Tuning a nanobody against a DUF4224 protein

The target is a DUF4224 domain-containing protein from Castellaniella, possibly just one domain of it: MPETGILLTRAQLEELTGTKQPARMADWLEQRHWVYEPATRRGEIPRVSRQHFEARMSGKSNTPRRNGPRLDFLTAR

The starting binder is a 120-residue nanobody: QVQLVETGGGLVQAGGSLRLSCAASGNISSIYVMGWFRQAPGKQRELVAAILPRGTTVYADSVKGRFTISRDNTKGSVYLQMNSLKPEDTAVYYCAAISADSLGFEYQYWGRGTQVTVSS

Modelled complex:
Amino acid sequence: MPETGILLTRAQLEELTGTKQPARMADWLEQRHWVYEPATRRGEIPRVSRQHFEARMSGKSNTPRRNGPRLDFLTAR
Amino acid sequence: QVQLVETGGGLVQAGGSLRLSCAASGNISSIYVMGWFRQAPGKQRELVAAILPRGTTVYADSVKGRFTISRDNTKGSVYLQMNSLKPEDTAVYYCAAISADSLGFEYQYWGRGTQVTVSS
Repeated sequence: MPETGILLTRAQLEELTGTKQPARMADWLEQRHWVYEPATRRGEIPRVSRQHFEARMSGKSNTPRRNGPRLDFLTAR
Repeated sequence: QVQLVETGGGLVQAGGSLRLSCAASGNISSIYVMGWFRQAPGKQRELVAAILPRGTTVYADSVKGRFTISRDNTKGSVYLQMNSLKPEDTAVYYCAAISADSLGFEYQYWGRGTQVTVSS
């Protein structure tokens, strides 16, 4: 089942990244070291948690890093 | 290259309202995110609200339902409507902006701040 309410919508990702193309969205996120889950199927957007988005907008994760030896388990903070 | 100037602060009784304004000047076409932060004496500066160019917003939990951020992209202005003010909202409020070319996604531009004091 698709997750609801905890991920940015396509429109919000388009606004954030300045592009409508999922591959370019992922490039934008990667270049700026955002935490996201790559799409598993063609045409799907990368998955960015609302919690991580809010943290970045708050300035608290200006240069986010992985916790210890691995990335955040399921979602970004 | 960008200057931000806040106006609209002041003294208000609890339950009252204030509207803050922030005017940007300089290379305003480079501004991507605009936001409001606040800092009370002895506390760390914290986000109050932020807004993306097409209107996606973020609010601190403590202000949701009471404060509304808006922006005018033509003027390069951002506003904060503050309703139902509480003494806990007393702080210096800062306008801040992230440039579109910021790889760190960091607030690079900051205003001097405007004092908001809410009396009980």

The site is mostly helical. It combines the target's hydrophobic L16, W28, W34, F53 and M57 with polar and charged residues such as Q12, E15, R32 and R56. Numbering runs sequentially along each chain and follows no antibody scheme.

The starting nanobody meets the target's E15 with CDR2, lays L52 and V58 against the target's F53 and M57, and reaches the tryptophans with F105 in CDR3. Every structure and binding outcome here is computed, and none has been tested by experiment. Mutations are always in the nanobody, and each design is compared with its parent, the best design so far.

The first design, with V33->S, L52->R and R54->N, is predicted to reduce affinity sharply. No reliable complex emerges, so the new contacts are unknown. In the parent, V33 in CDR1 and L52 in CDR2 both rest on the target's M57, and R54 lies along its E15. Putting a hydroxyl and a charge against a greasy surface is a likely cost, though the three mutations cannot be separated.

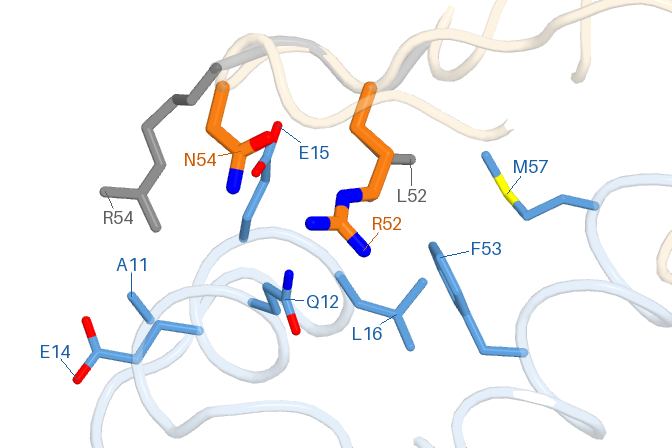
L52->R and R54->N laid onto the parent's pose near target E15, L16, F53 and M57, with old side chains gray, new ones orange and target residues blue. Dashes in these pictures mark polar contacts in a single prediction; the description keeps to bonds found in a majority of the models.

For T57->A, predicted affinity goes up. Neither threonine nor alanine at this CDR2 position makes steady contact with the target, so the contacts do not explain the gain. This design becomes the parent.

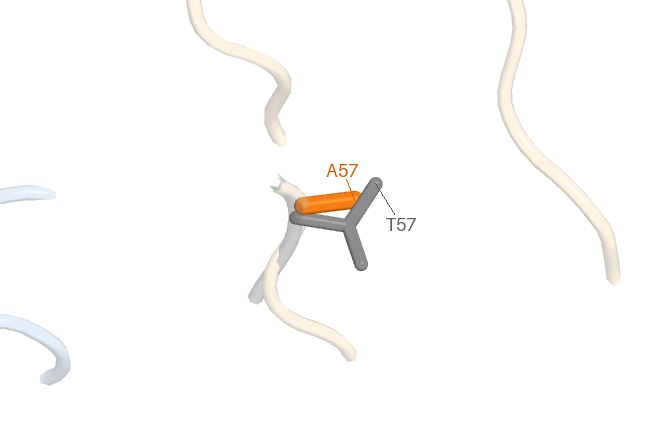
T57->A, with no target residue close enough to be drawn.

Combining V33->I, L52->I and Y107->F brings a large loss in modelled binding. The mutations look conservative, yet the design has no dependable pose. They reshape side chains that all touch the target's M57, and phenylalanine lacks the hydroxyl with which Y107, in CDR3, can bond to that residue's backbone. The fit here may need more than general hydrophobicity.

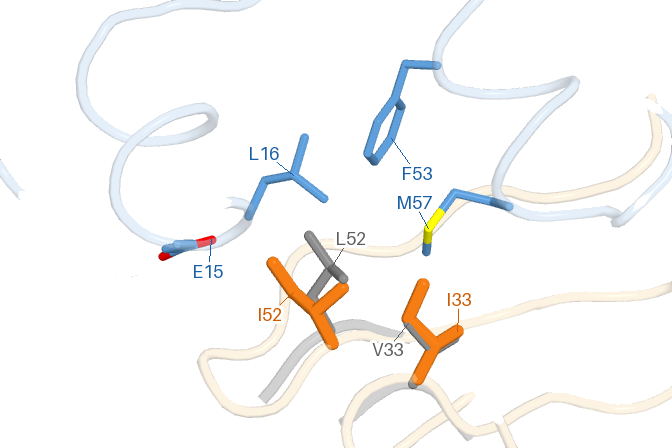
L52->I and V33->I beside target E15, L16, F53 and M57.

With Y107->L alone, predicted binding falls steeply. The tyrosine lies against the target's M57 and G59 and hydrogen-bonds to the M57 backbone, while leucine makes no lasting contact. The pose shifts, giving framework residues F37 and L47 new contacts but costing the nanobody's Y32 its bonds to the target backbone. Y107 appears to help hold the whole binder in position.

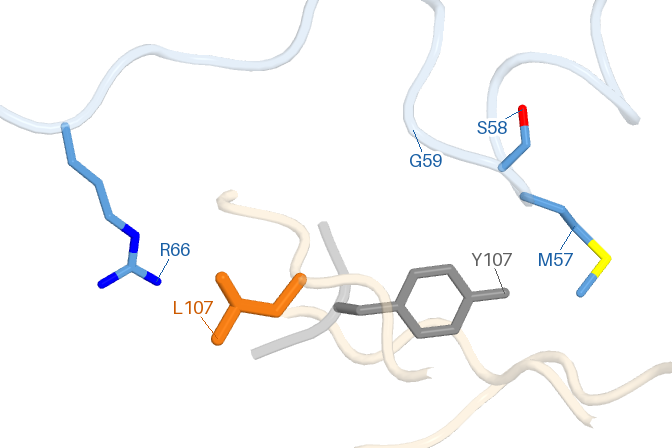
Y107->L near target M57, S58 and G59.

Pairing L52->M with Y107->L gives a predicted loss relative to the parent. L107 again stays off the target, and the nanobody adopts a different pose. Methionine keeps the leucine's contacts with the target's E15, L16 and F53, but trades M57 for Q12. The drop is smaller than with Y107->L alone, so the flexible methionine may partly compensate.

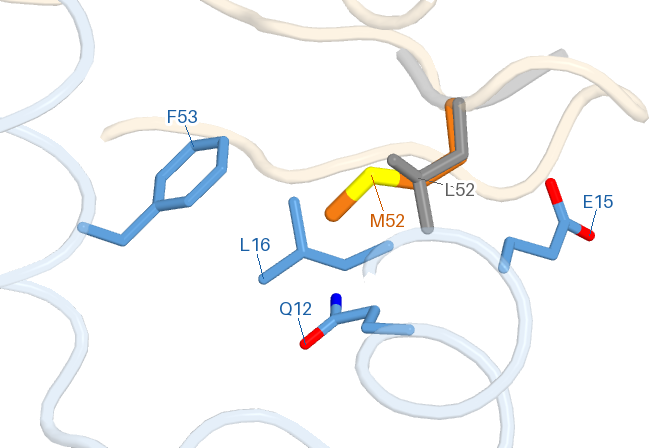
L52->M near target Q12, E15, L16 and F53, with the parent laid onto the new pose.

Together, Y32->W, G55->F and Y107->S are expected to weaken binding greatly. No trustworthy pose is found. In the parent, Y32 bonds to the backbone of the target's E15 and L16, and G55 bonds to E15 through its own backbone. Bulkier residues could crowd that edge, while serine is probably too short to stand in for Y107.

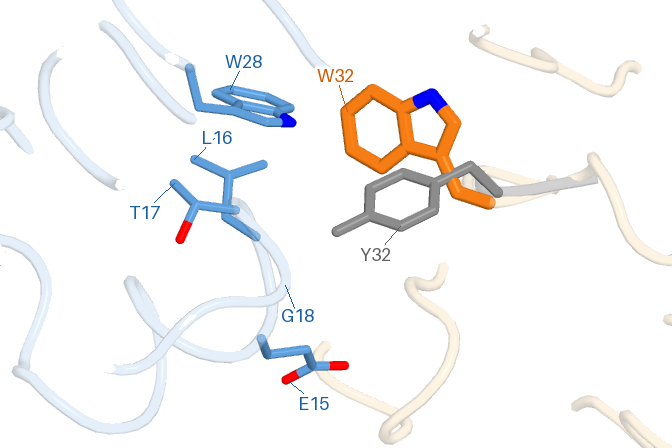
Y32->W laid onto the parent's pose near target E15, L16 and W28.

With P53->L, T56->I and V58->I, all in CDR2, predicted affinity goes down. Position 53 still only grazes the target's E15, and I58 touches the same residues as valine. The clearest change is at 56, where isoleucine keeps the backbone bond to E15 but loses the side-chain bond and swaps contact with the target's F53 for Q12. A hydroxyl suits a neighbouring carboxylate, so its removal is a plausible cause.

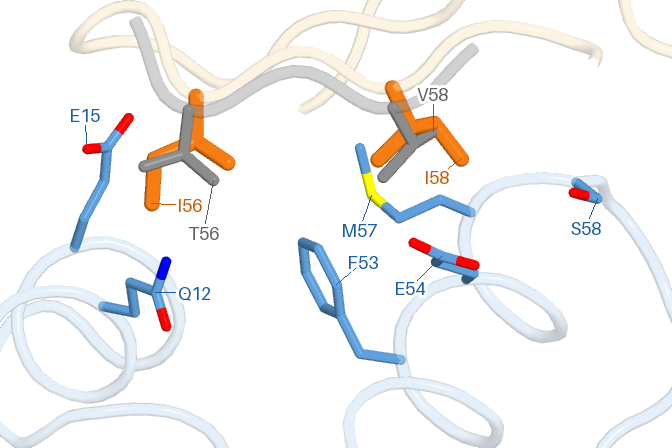
T56->I and V58->I near target Q12, E15, F53 and M57.

The combination of Y32->F, A100->I and L103->P produces a gain in modelled binding. The contacts offer little explanation. F32 still touches the target's L16 but gives up the tyrosine's hydrogen bonds. In CDR3, position 100 loses its backbone bond to the target's R32, and P103 only brushes that arginine and Q31. The nanobody's T56 does gain contact with the target's Q12. All three mutations pass into the new parent, with no way to assign the credit.

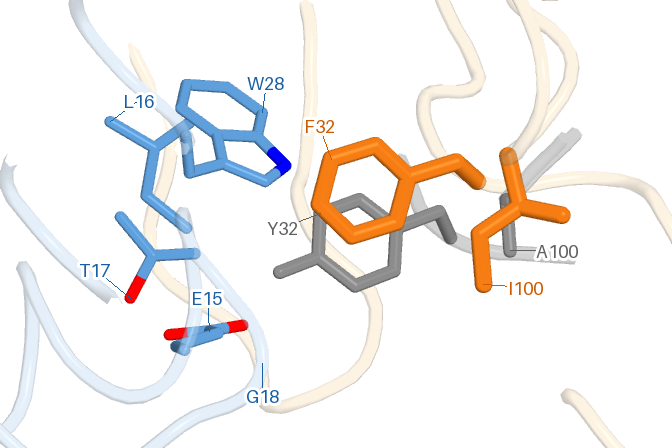
Y32->F and A100->I, with target E15, L16 and W28 drawn.

With F32->L and P103->L in place, predicted binding rises. L32 only skims the target's E15, L16 and W28, and the restored L103 touches Q31 and R32 as lightly as proline did. Meanwhile, I100 gains a backbone bond to the target's R32, perhaps because removing proline lets CDR3 settle differently. This design becomes the parent.

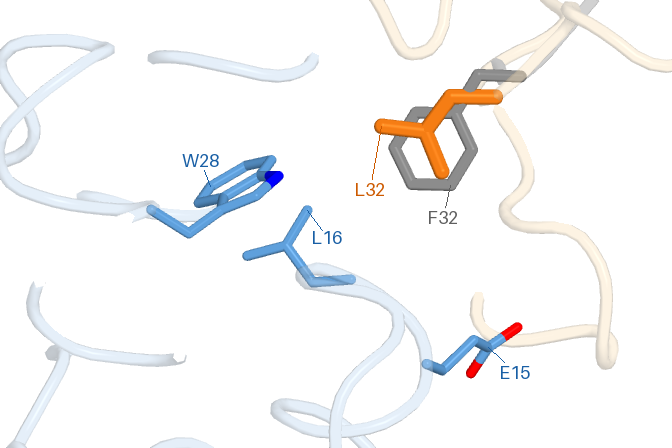
F32->L beside target E15, L16 and W28.

For V33->Y, the predicted result is far weaker binding than the parent's. Tyrosine still touches the target's M57, but the nanobody's G104 loses its backbone bond to target R56, and F105 loses contact with L16 and W28. The larger ring seems to push CDR3 out of place, so a mutation can keep its own contact while spoiling those of its neighbours.

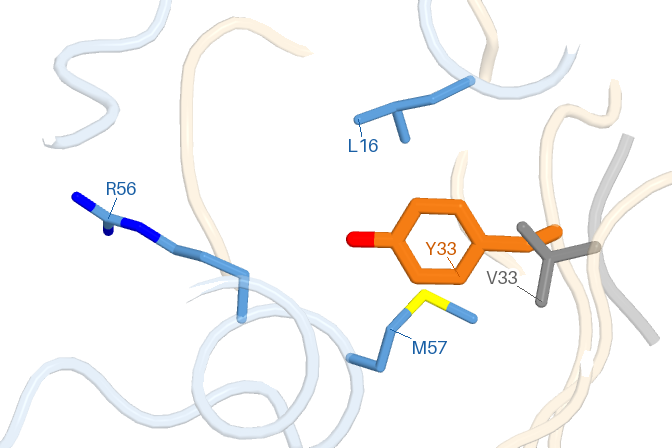
V33->Y near target L16, R56 and M57.

Introducing S30->R and Y107->W is predicted to lower affinity. Position 30 in CDR1 has no steady contact before or after. Tryptophan preserves the hydrogen bond to the target's M57 backbone but no longer sits snugly against M57 and G59. This suggests that tyrosine's shape matters as well as its ability to donate a bond.

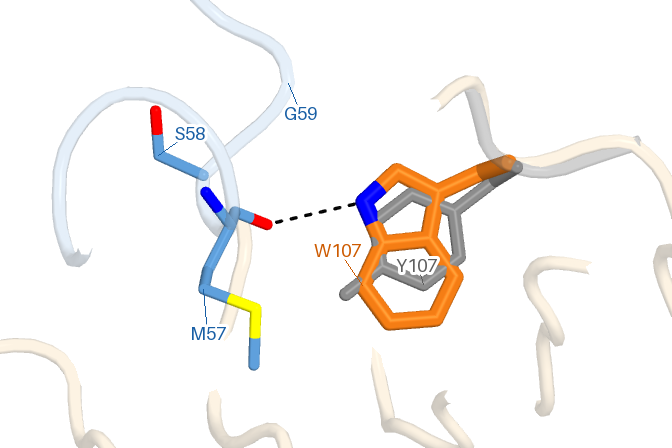
Y107->W near target M57, S58 and G59, with the parent laid onto the new pose.

For L52->A with D101->S, computed affinity goes down. Position 101 in CDR3 stays off the target either way. Alanine at 52 still touches the target's E15 but cannot reach L16, F53 or M57, so the loss probably comes from leaving that hydrophobic patch uncovered.

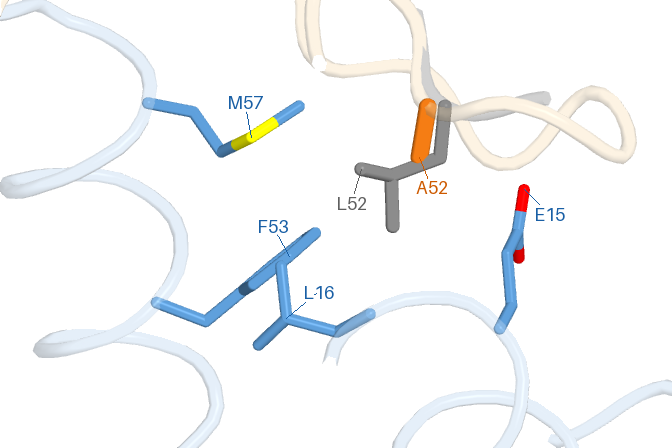
L52->A beside target E15, L16, F53 and M57.

Making L52->N and T56->H leads to a large predicted loss of binding. The complex is too uncertain to show new contacts. Asparagine is close to leucine in size but would bring a polar amide to the target's L16, F53 and M57. Histidine may be too bulky to reproduce the threonine's bond to E15. Either could be responsible.

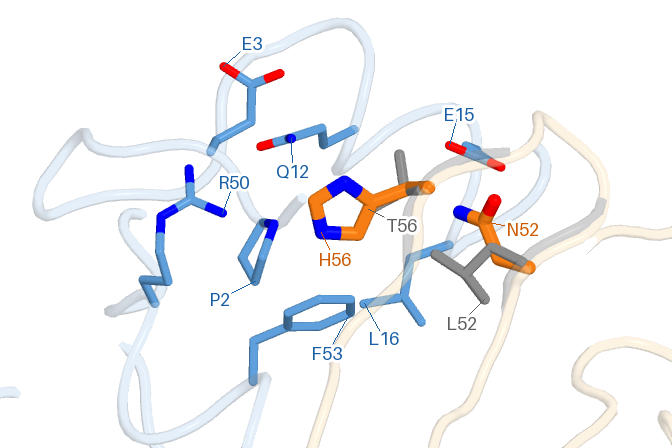
T56->H and L52->N laid onto the parent's pose near target Q12, E15, L16 and F53.

With A57->V, L103->M and F105->E, modelled binding falls. V57 adds a backbone bond to the target's R50, and M103 sits more firmly against Q31 and R32. However, F105 had touched the target's L16, W28, W34, R56 and M57, and glutamate merely grazes R56. The nanobody's L52 also loses M57. Replacing the aromatic ring with a charge probably outweighs the additions.

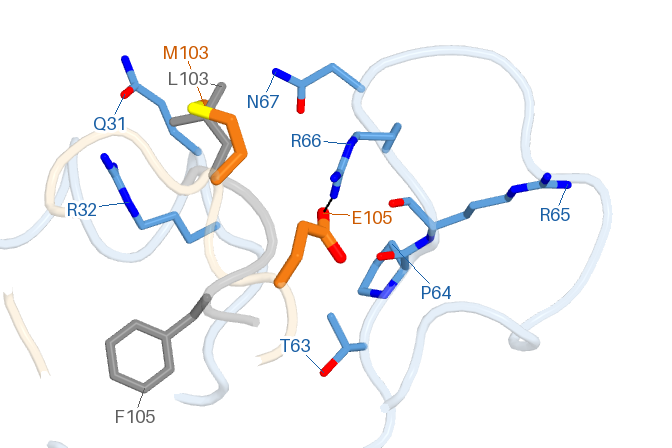
F105->E and L103->M with target Q31, R32 and residues T63 to N67, with the parent laid onto the new pose.

The design with L52->I and F105->H is predicted to bind much more weakly than the parent. Isoleucine keeps all of the leucine's partners. Histidine holds on to the target's W34, R56 and M57 but loses L16 and W28, although the nanobody's L32 now leans on W28. A smaller, more polar ring seems a poor match for this pocket, though isoleucine's different branching may contribute too.

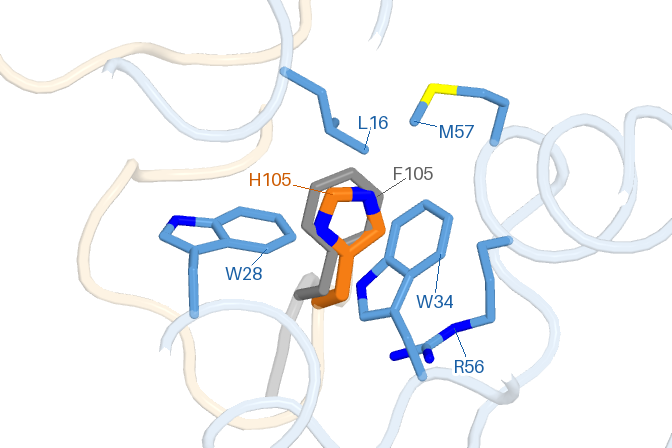
F105->H among target L16, W28, W34, R56 and M57.

With R54->G and I100->V, predicted affinity stays about level. Glycine loses the arginine's side-chain contact with the target's E15 but keeps the backbone bond, and V100 likewise keeps its backbone bond to target R32. These positions appear to work mainly through the main chain. With no clear gain, the parent stays.

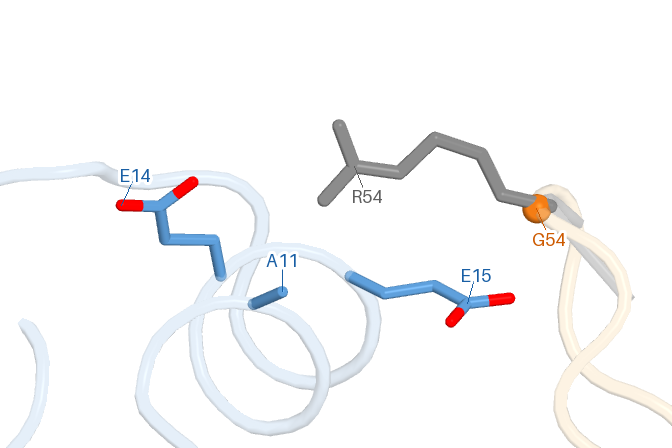
R54->G near target A11, E14 and E15.

Combining L32->Y, R54->L and A57->D causes a large drop in modelled binding. Y32 recovers its bonds to the backbone of the target's E15 and L16, and L54 keeps the arginine's contacts with E15. D57 gains a backbone bond to the target's R50 but places its negative charge near the target's E3. That repulsion is a plausible culprit, though it is not tested alone, and the added hydrogen bonds do not rescue the design.

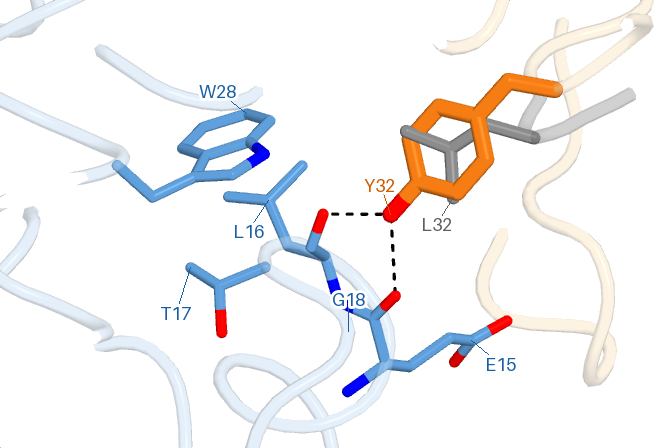
L32->Y near target E15, L16 and W28.

With L52->N, P53->Y and S102->A, predicted binding falls sharply. No credible pose is found. In the parent, P53 only brushes the target's E15 and S102 its R32, whereas L52 is central to the hydrophobic contact. Both designs carrying N52 lose a defined complex, which points to the amide, although replacing proline could also reshape CDR2.

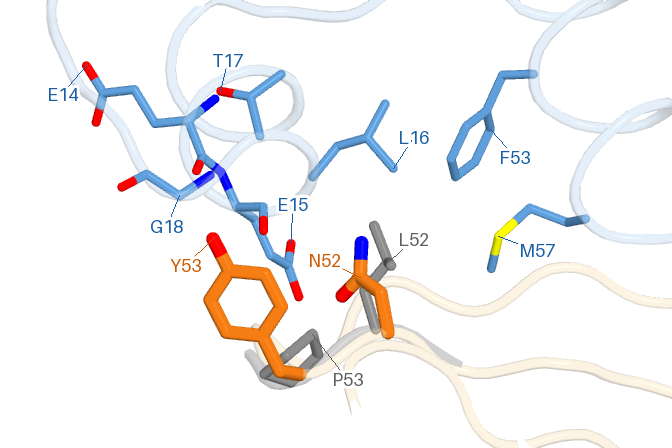
L52->N and P53->Y laid onto the parent's pose near target E15, L16, F53 and M57.

The best design overall is the one made by F32->L and P103->L. It differs from the start by Y32->L, T57->A and A100->I, has a confidently modelled interface and is predicted to bind far better.

Its sequence is: QVQLVETGGGLVQAGGSLRLSCAASGNISSILVMGWFRQAPGKQRELVAAILPRGTAVYADSVKGRFTISRDNTKGSVYLQMNSLKPEDTAVYYCAAISIDSLGFEYQYWGRGTQVTVSS

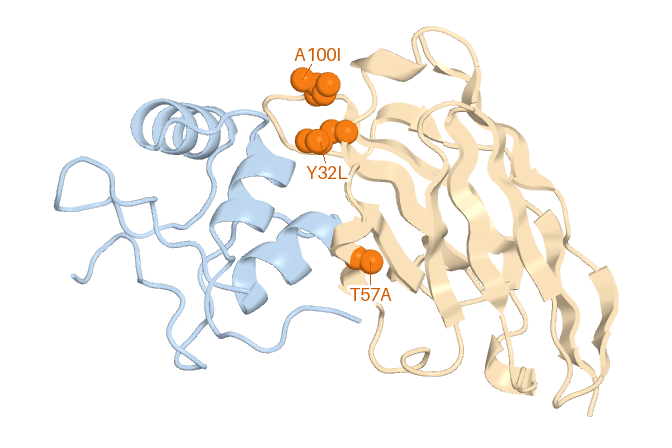
The final complex, with the target pale blue, the nanobody pale orange and the side chains that differ from the start as orange spheres.

The predictions favor a closely fitted hydrophobic cover for the target's L16, W28, W34, F53 and M57. On the nanobody, that means leucine at 52, phenylalanine at 105, a compact valine at 33 and valine at 58, with framework F37 and L47 resting on the target's S58. Tyrosine is preferred at 107, where it both fits against the target's M57 and G59 and bonds to the M57 backbone. The evidence is most direct at 33 and 107, where single mutations were tried.

Around that core, the predictions favor keeping the backbone of nanobody residues 54 to 56 bonded to the target's E15, with a small hydroxyl side chain at 56. CDR3 adds backbone bonds from position 100 to target R32 and from G104 to target R56. The side chains at 54 and 100 seem more forgiving, and the best design has leucine at 32 and alanine at 57, though its contacts do not fully explain why. The models argue against bulk at 33, polar or undersized residues at 52 and 105, replacing Y107, and probably a negative charge at 57 near the target's E3.